Interviewer: The target is a DUF3509 domain-containing protein from Pseudomonas: MSTPLSADAASKILVDAFQPLGCVVSSGADGHDLALGVVDAQGKTLYTEEQLGEADYADPLRLAGYIGTVRSELESRGQTLDSWQMPFITDPDALPPPVFN

The starting binder is a nanobody, numbered sequentially rather than by an antibody scheme: EVQLVESGGGVVQPGGSLRLSCAASGFKSRNPIMYWYRQAAGIERELIASILGGIPLYYVDSVKGRFTISRDNSENTMYLQMNSLRAEDTGLYYCAASERPTGFFEDYDDADYWGQGTLVTVSS

Co-folded model of the target and the binder:
Amino acid sequence: MSTPLSADAASKILVDAFQPLGCVVSSGADGHDLALGVVDAQGKTLYTEEQLGEADYADPLRLAGYIGTVRSELESRGQTLDSWQMPFITDPDALPPPVFN
Amino acid sequence: EVQLVESGGGVVQPGGSLRLSCAASGFKSRNPIMYWYRQAAGIERELIASILGGIPLYYVDSVKGRFTISRDNSENTMYLQMNSLRAEDTGLYYCAASERPTGFFEDYDDADYWGQGTLVTVSS
């Protein structure tokens, strides 16, 4: 039932997950891992992840949990983030929508 | 063991261009965050641009459209192309880097490694 997210789909989700903070995502040398940085409006780097592996980003539930953990920690450190939910994917080339309980 | 060495500074007239380089060695991380800072006399160091791997993260407003940060992944060298230079761009330019593969940063001066700086003088 659950279809894995591609690196590209996961990257698109991550880029939007930390608004209004900036988030930039890049792939690793072999194309399987993701790296990301979260920055504030003054360019201060607030959070980095050098290696988010396929096991962590391809499962929509695990990716949502990861994002939630990072968001919670950023908020505990004084950041104010826009509301966010794991997106419902309707693009024909995208994975089926995740199911949240 | 990480070393950062800046080069390319010099004296240039207003409107001119310079290209700064930061030769890096000794990183264990594949995607360090690298920074350019500058410091004018009597003023606190200012972050002017940053890059994650090969993707620019940030430019301060005063350099947007004039400066371009880039990185050559094969040589682990970062560049700052500075165009349309102005007198207020005069200062000591530092390369800096953070190698922590996962982490939260609390201070603006949390870069792990710093170069010695290269002087840029824009004088008419």

Where does it sit?

Designer: Against the target's strands at V24 to S26, A35 to V39 and L46 to E49, the loop from A41 to T45, and a helix bearing V70, E73, L74 and R77. All structures and binding effects here are computed, not measured. Each mutant is compared with the parent sequence, meaning the best design so far.

Interviewer: Were the binder to carry Y35N/P101Q/T102V/F105N, how would it fare?

Designer: Likely worse, and it has no reliable pose. In the parent, CDR3 residues P101, T102 and F105 hydrogen-bond along the target's L46 to E50 stretch, and F105 lies against target T45 to T48. Losing that ring may hurt, but the four mutations share the blame.

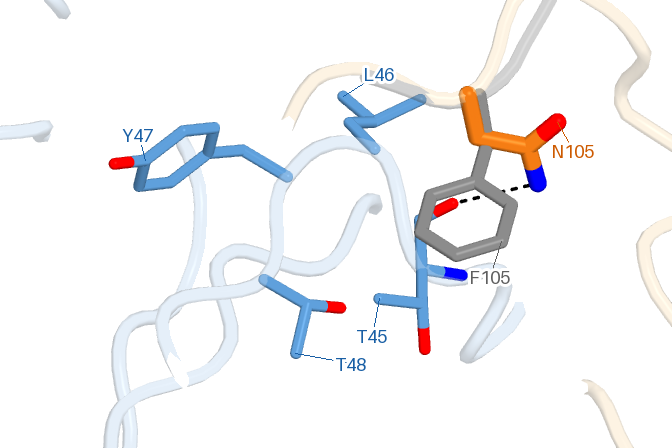
F105N beside target T45 to T48, with the old side chain gray, the new one orange and target residues blue. Each close-up shows one of several predicted models, with close polar atoms joined by dashes; the text counts only contacts that most of the models share.

Interviewer: I'm tempted to drop R30K/N31S. Would I miss a better binder?

Designer: Yes, it is predicted to bind better and becomes the parent sequence. In CDR1, K30 gives up arginine's salt bridge to target D33 and backbone hydrogen bond to target E50. S31 now bonds to and rests against E50, which may compensate.

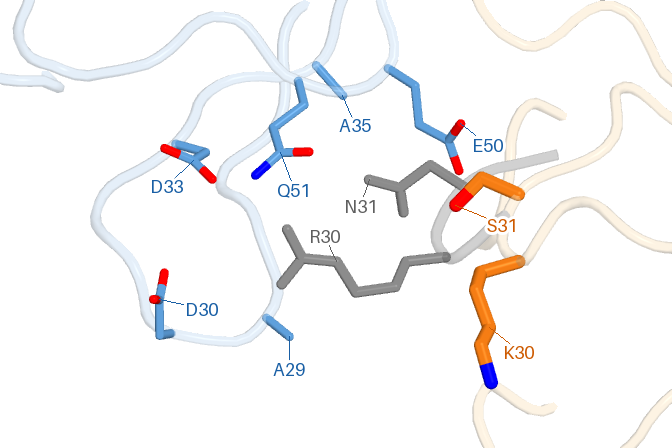
R30K/N31S with target D33, A35 and E50.

Interviewer: What's the verdict on L52Q/Y58Q?

Designer: Unfavourable, with far weaker predicted binding and no dependable pose. In the parent's CDR2, L52 only grazes the target, whereas Y58 covers target Q42 and G43 and bonds to the Q42 backbone. Flexible glutamine probably replaces that flat ring poorly.

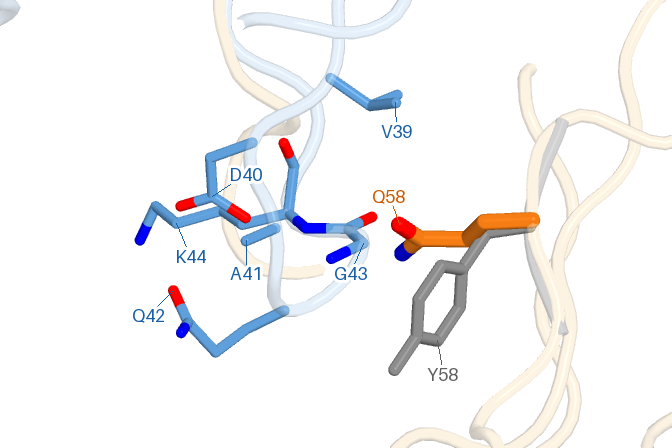
Y58Q, laid onto the parent's pose, beside target V39 to K44.

Interviewer: How would the binder fare with P101D?

Designer: Likely better, so it is carried forward. Proline's backbone bonds to target T48 and E50 disappear, and aspartate makes no lasting contact. Binder L52 gains packing against target E50, but other packing is lost, so the contacts don't readily explain the gain.

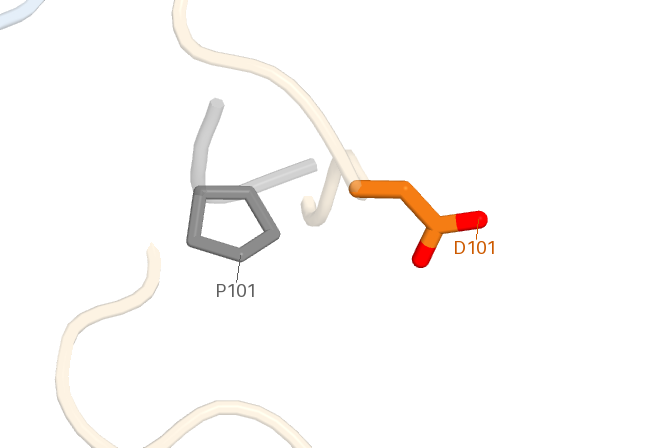
P101D, with the previous binder laid onto the new pose.

Interviewer: Would dropping P56Q mean missing a better binder?

Designer: No, predicted binding declines sharply. Either residue merely brushes target V24, though binder S31 loses its hydrogen bond to target E50. Proline restricts the backbone, so it may hold CDR2 in a useful shape.

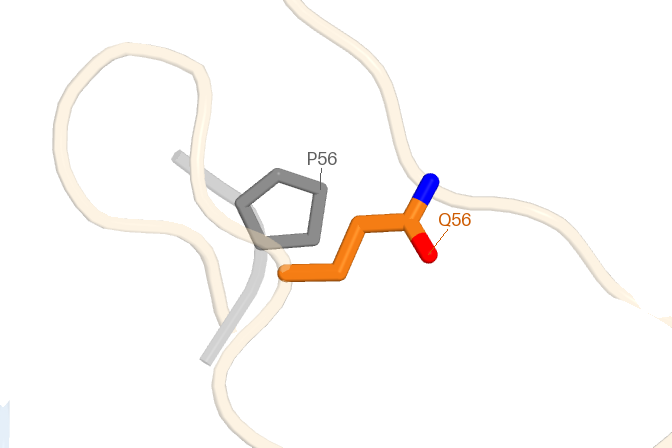
P56Q in the binder's CDR2.

Interviewer: What's your verdict on S50A/Y58L?

Designer: Much weaker binding is expected, and the mutant can't be placed with confidence. Binder S50 hardly reaches the target, while Y58 rests on target Q42 and G43. Losing the ring is the likelier cause, though it isn't isolated.

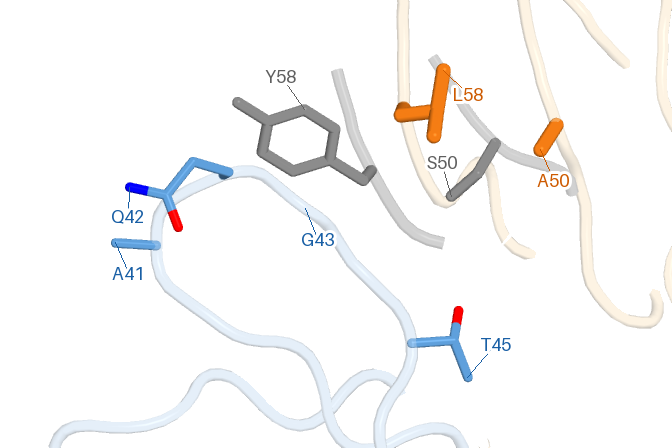
S50A/Y58L with target A41, Q42, G43 and T45.

Interviewer: Were the binder to carry I55L, how would it compare?

Designer: Likely better, and it joins the parent sequence. This CDR2 side chain moves from target S26 to V24 and A35, while binder I33 gains contact with target T48. Leucine branches farther from the backbone, which may fit those nonpolar neighbours better.

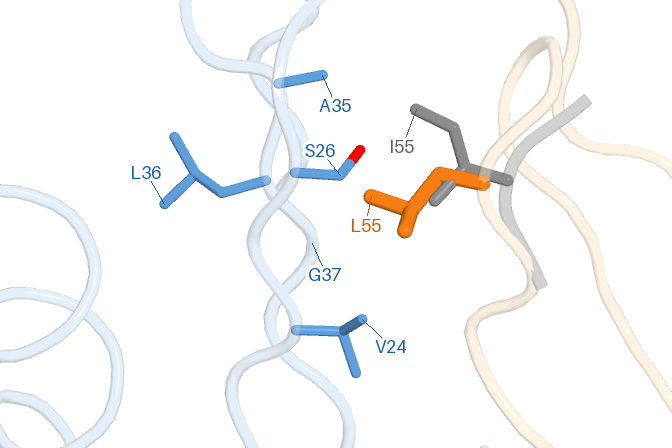
I55L with target V24, S26 and A35.

Interviewer: I'm inclined to leave out S31R/L52H/Y58S/G103M. Would I lose an improvement?

Designer: No, predicted binding falls steeply, with no trustworthy pose. All four original residues touch the target: S31 at E50, L52 at T48 and E50, Y58 at Q42 and G43, and G103 at the T48 backbone. Their effects can't be separated.

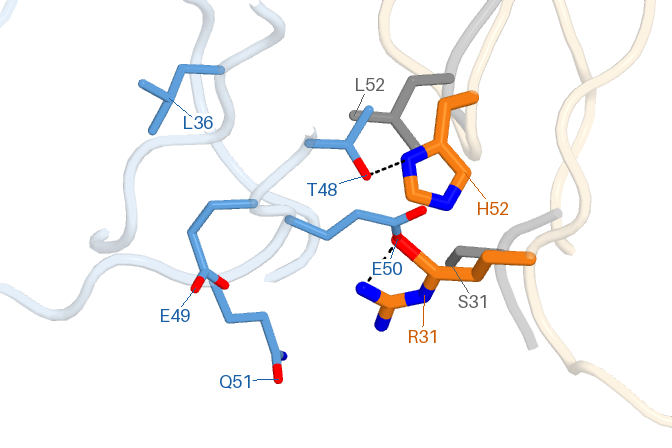
S31R and L52H with target T48, E49 and E50.

Interviewer: What's the verdict on Y35H/F104M?

Designer: Unfavourable, with weaker predicted binding. Binder F104 nestles among target Y47, V70, E73, L74 and R77, whereas methionine barely engages. Binder F105 shifts toward that pocket and loses its backbone bond to target L46, suggesting that the pocket prefers a ring. Binder position 35 makes little contact either way.

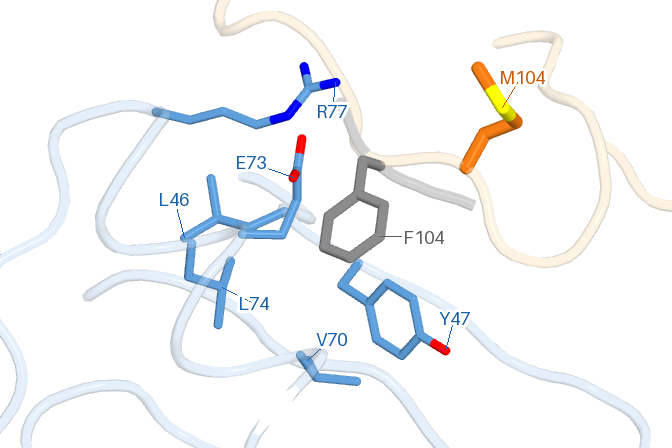
F104M with target Y47, V70, E73, L74 and R77.

Interviewer: How would G103K fare against the parent sequence?

Designer: Likely on par, so the parent stays. Lysine keeps the backbone bond to target T48, lies against target Y47 and E49, and forms a salt bridge with E49. The cost of desolvating charges and ordering a long side chain may cancel the benefit.

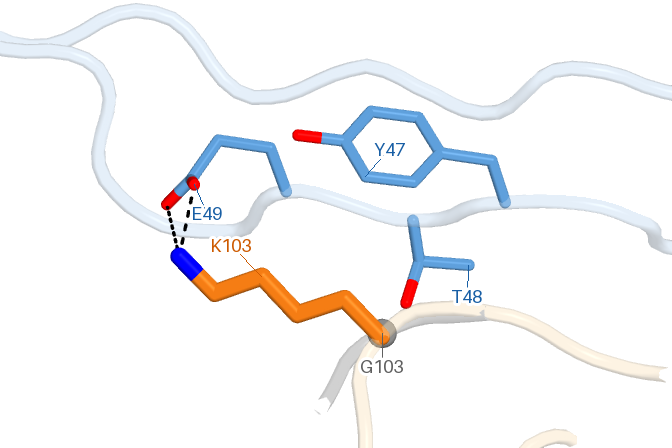
G103K with target Y47, T48 and E49.

Interviewer: If I drop Y35L, do I miss a better binder?

Designer: No, it is predicted to bind about the same and isn't kept. Tyrosine only skims target T45 and leucine has no stable contact, so this ring seems to contribute little.

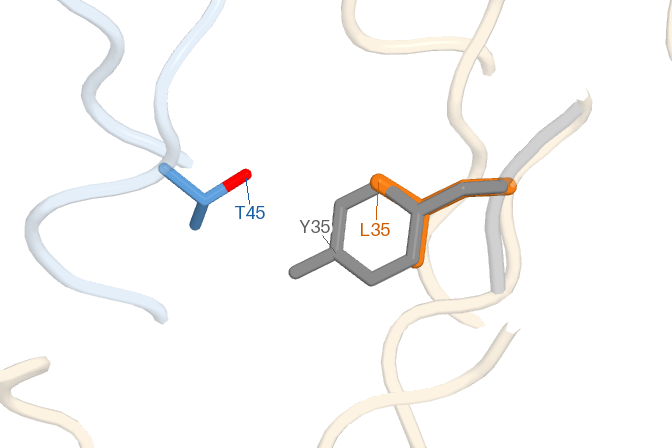
Y35L near target T45.

Interviewer: And the verdict on L55K/Y58F/F104V/Y108W?

Designer: Far weaker modelled binding, in a shifted pose. F58 still covers target Q42 and G43, K55 bonds to the target V25 backbone, and W108 remains peripheral. V104 loses all of phenylalanine's pocket contacts, plausibly the main damage, since valine is much shorter.

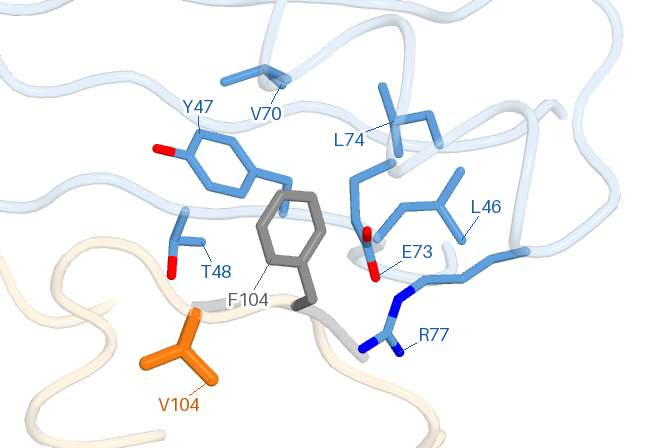
F104V with target Y47, T48, V70, E73, L74 and R77.

Interviewer: Suppose the binder carries I33N/L52K. How does it fare?

Designer: Likely far worse. K52 gains a salt bridge to target E50, but N33 largely loses isoleucine's packing on target T45 and T48. Binder D101 also ends up near the like-charged E50. Lost packing and repulsion may outweigh the new charge pair.

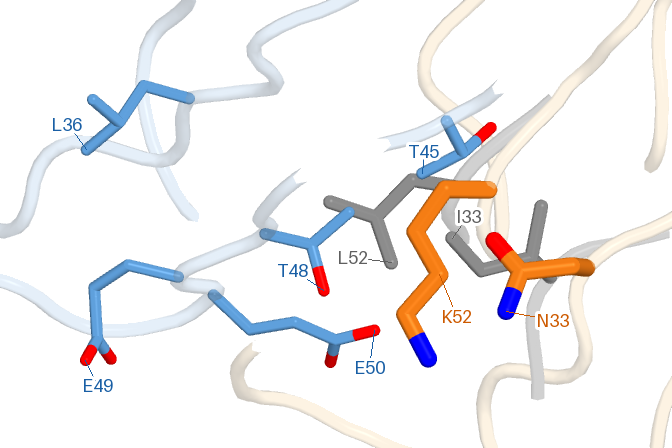
I33N/L52K with target T45, T48 and E50.

Interviewer: I'm tempted to drop I33D/L55F/Y58L/D107W. Would that cost me a better binder?

Designer: No, expected binding is much weaker, and no clear pose emerges. In the parent, I33, L55 and Y58 all pack against the target, and D107 bonds to target K44 and Q79. Burying a charge at binder position 33 could be costly, but it is only one suspect.

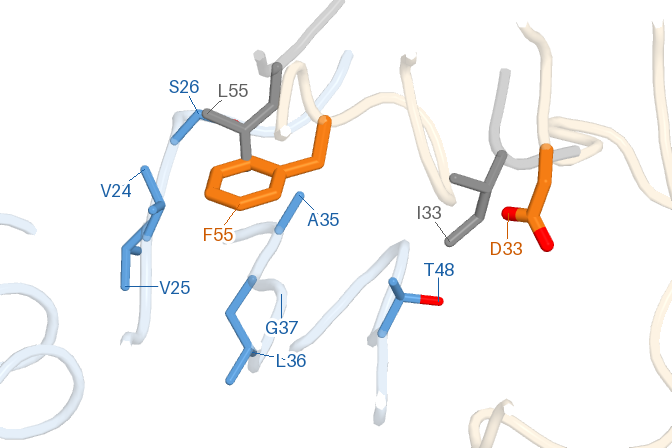
I33D and L55F with target V24, A35 and T48.

Interviewer: What's the verdict on D107Y?

Designer: Neutral. Predicted binding is essentially unchanged, and the parent stays. Hydrogen bonds to target K44 and Q79 give way to packing against target D40, apparently an even trade.

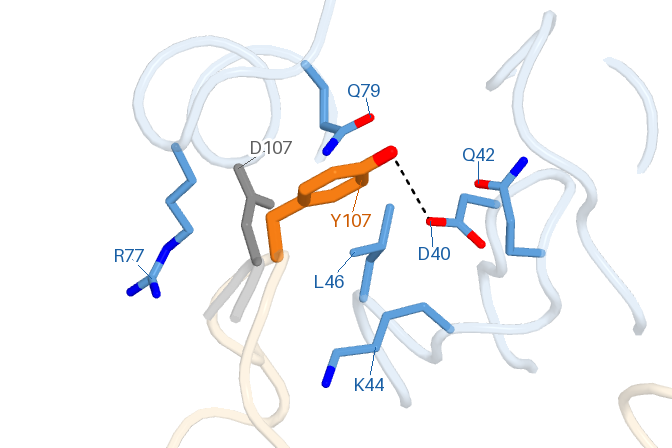
D107Y with target D40, K44 and Q79.

Interviewer: How would a binder with S31N/L55V/F104Y/Y108D compare?

Designer: Likely far worse, without a credible pose. Tyrosine's hydroxyl may not suit the pocket that binder F104 fills, and valine may fall short of target V24 and A35. Binder S31's bond to target E50 is also at stake, so the cause is uncertain.

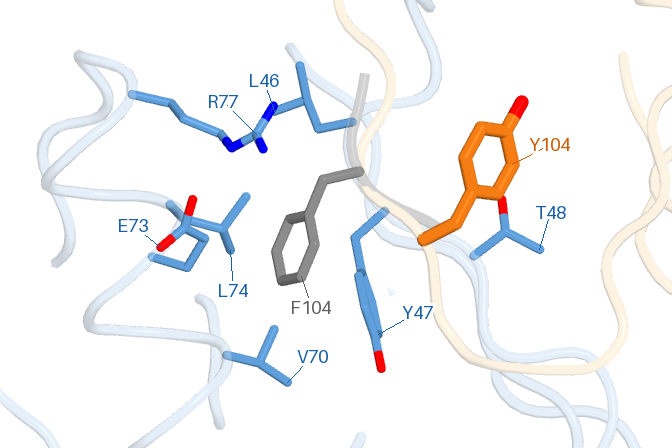
F104Y with target Y47, V70, E73, L74 and R77.

Interviewer: Would I miss a better binder by dropping L52F/G103K/F105Y/E106D?

Designer: Yes, keep it. Predicted binding improves, making it the parent sequence. F52 spans target T48, E49 and E50, and K103 pairs with E49. Y105 retains the backbone bond to target L46, and D106 the salt bridge to target R77. G103K alone is neutral, so the gain presumably needs at least one of the others, perhaps the broader F52.

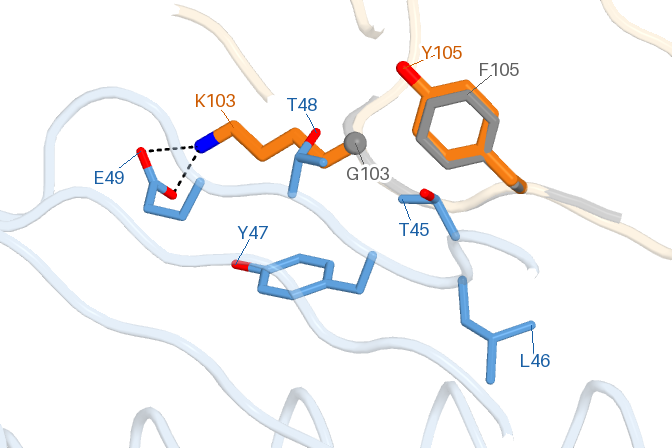
G103K and F105Y along target T45 to E49.

Interviewer: Which design comes out best overall?

Designer: The one carrying R30K/N31S/L52F/I55L/P101D/G103K/F105Y/E106D, which has a confidently modelled interface and is predicted to bind far better than the start: EVQLVESGGGVVQPGGSLRLSCAASGFKSKSPIMYWYRQAAGIERELIASIFGGLPLYYVDSVKGRFTISRDNSENTMYLQMNSLRAEDTGLYYCAASERDTKFYDDYDDADYWGQGTLVTVSS

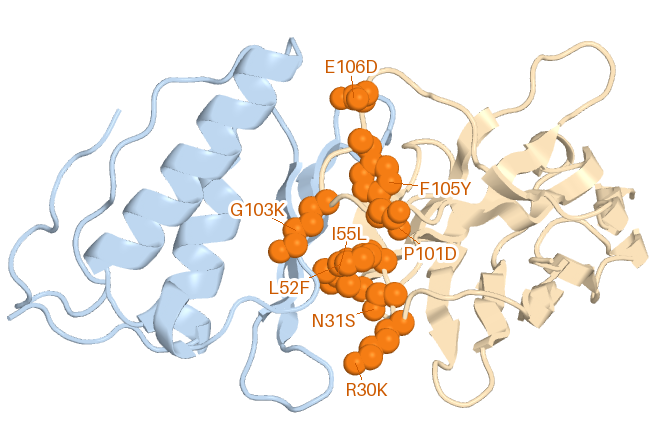
The final complex, with the target pale blue, the binder pale orange and side chains that differ from the start as orange spheres.

Interviewer: So what does this target want from a binder?

Designer: The predictions favour a CDR3 whose positions 103 and 105 pair with the backbone of target T48 and L46. Between them, F104 fills the pocket formed by target Y47 and the helix, and an acidic residue at 106 meets target R77. Elsewhere on the binder, they favour Y58 over target Q42 and G43, leucine at 55 beside target V24, nonpolar side chains at 33 and 52 against target T48, and serine at 31 by target E50.

They argue against glutamine in place of binder P56, polar residues at 33 or 52, and replacing Y58 or F104, although only P56Q is seen in isolation. They also give no reason to sacrifice packing for an extra salt bridge.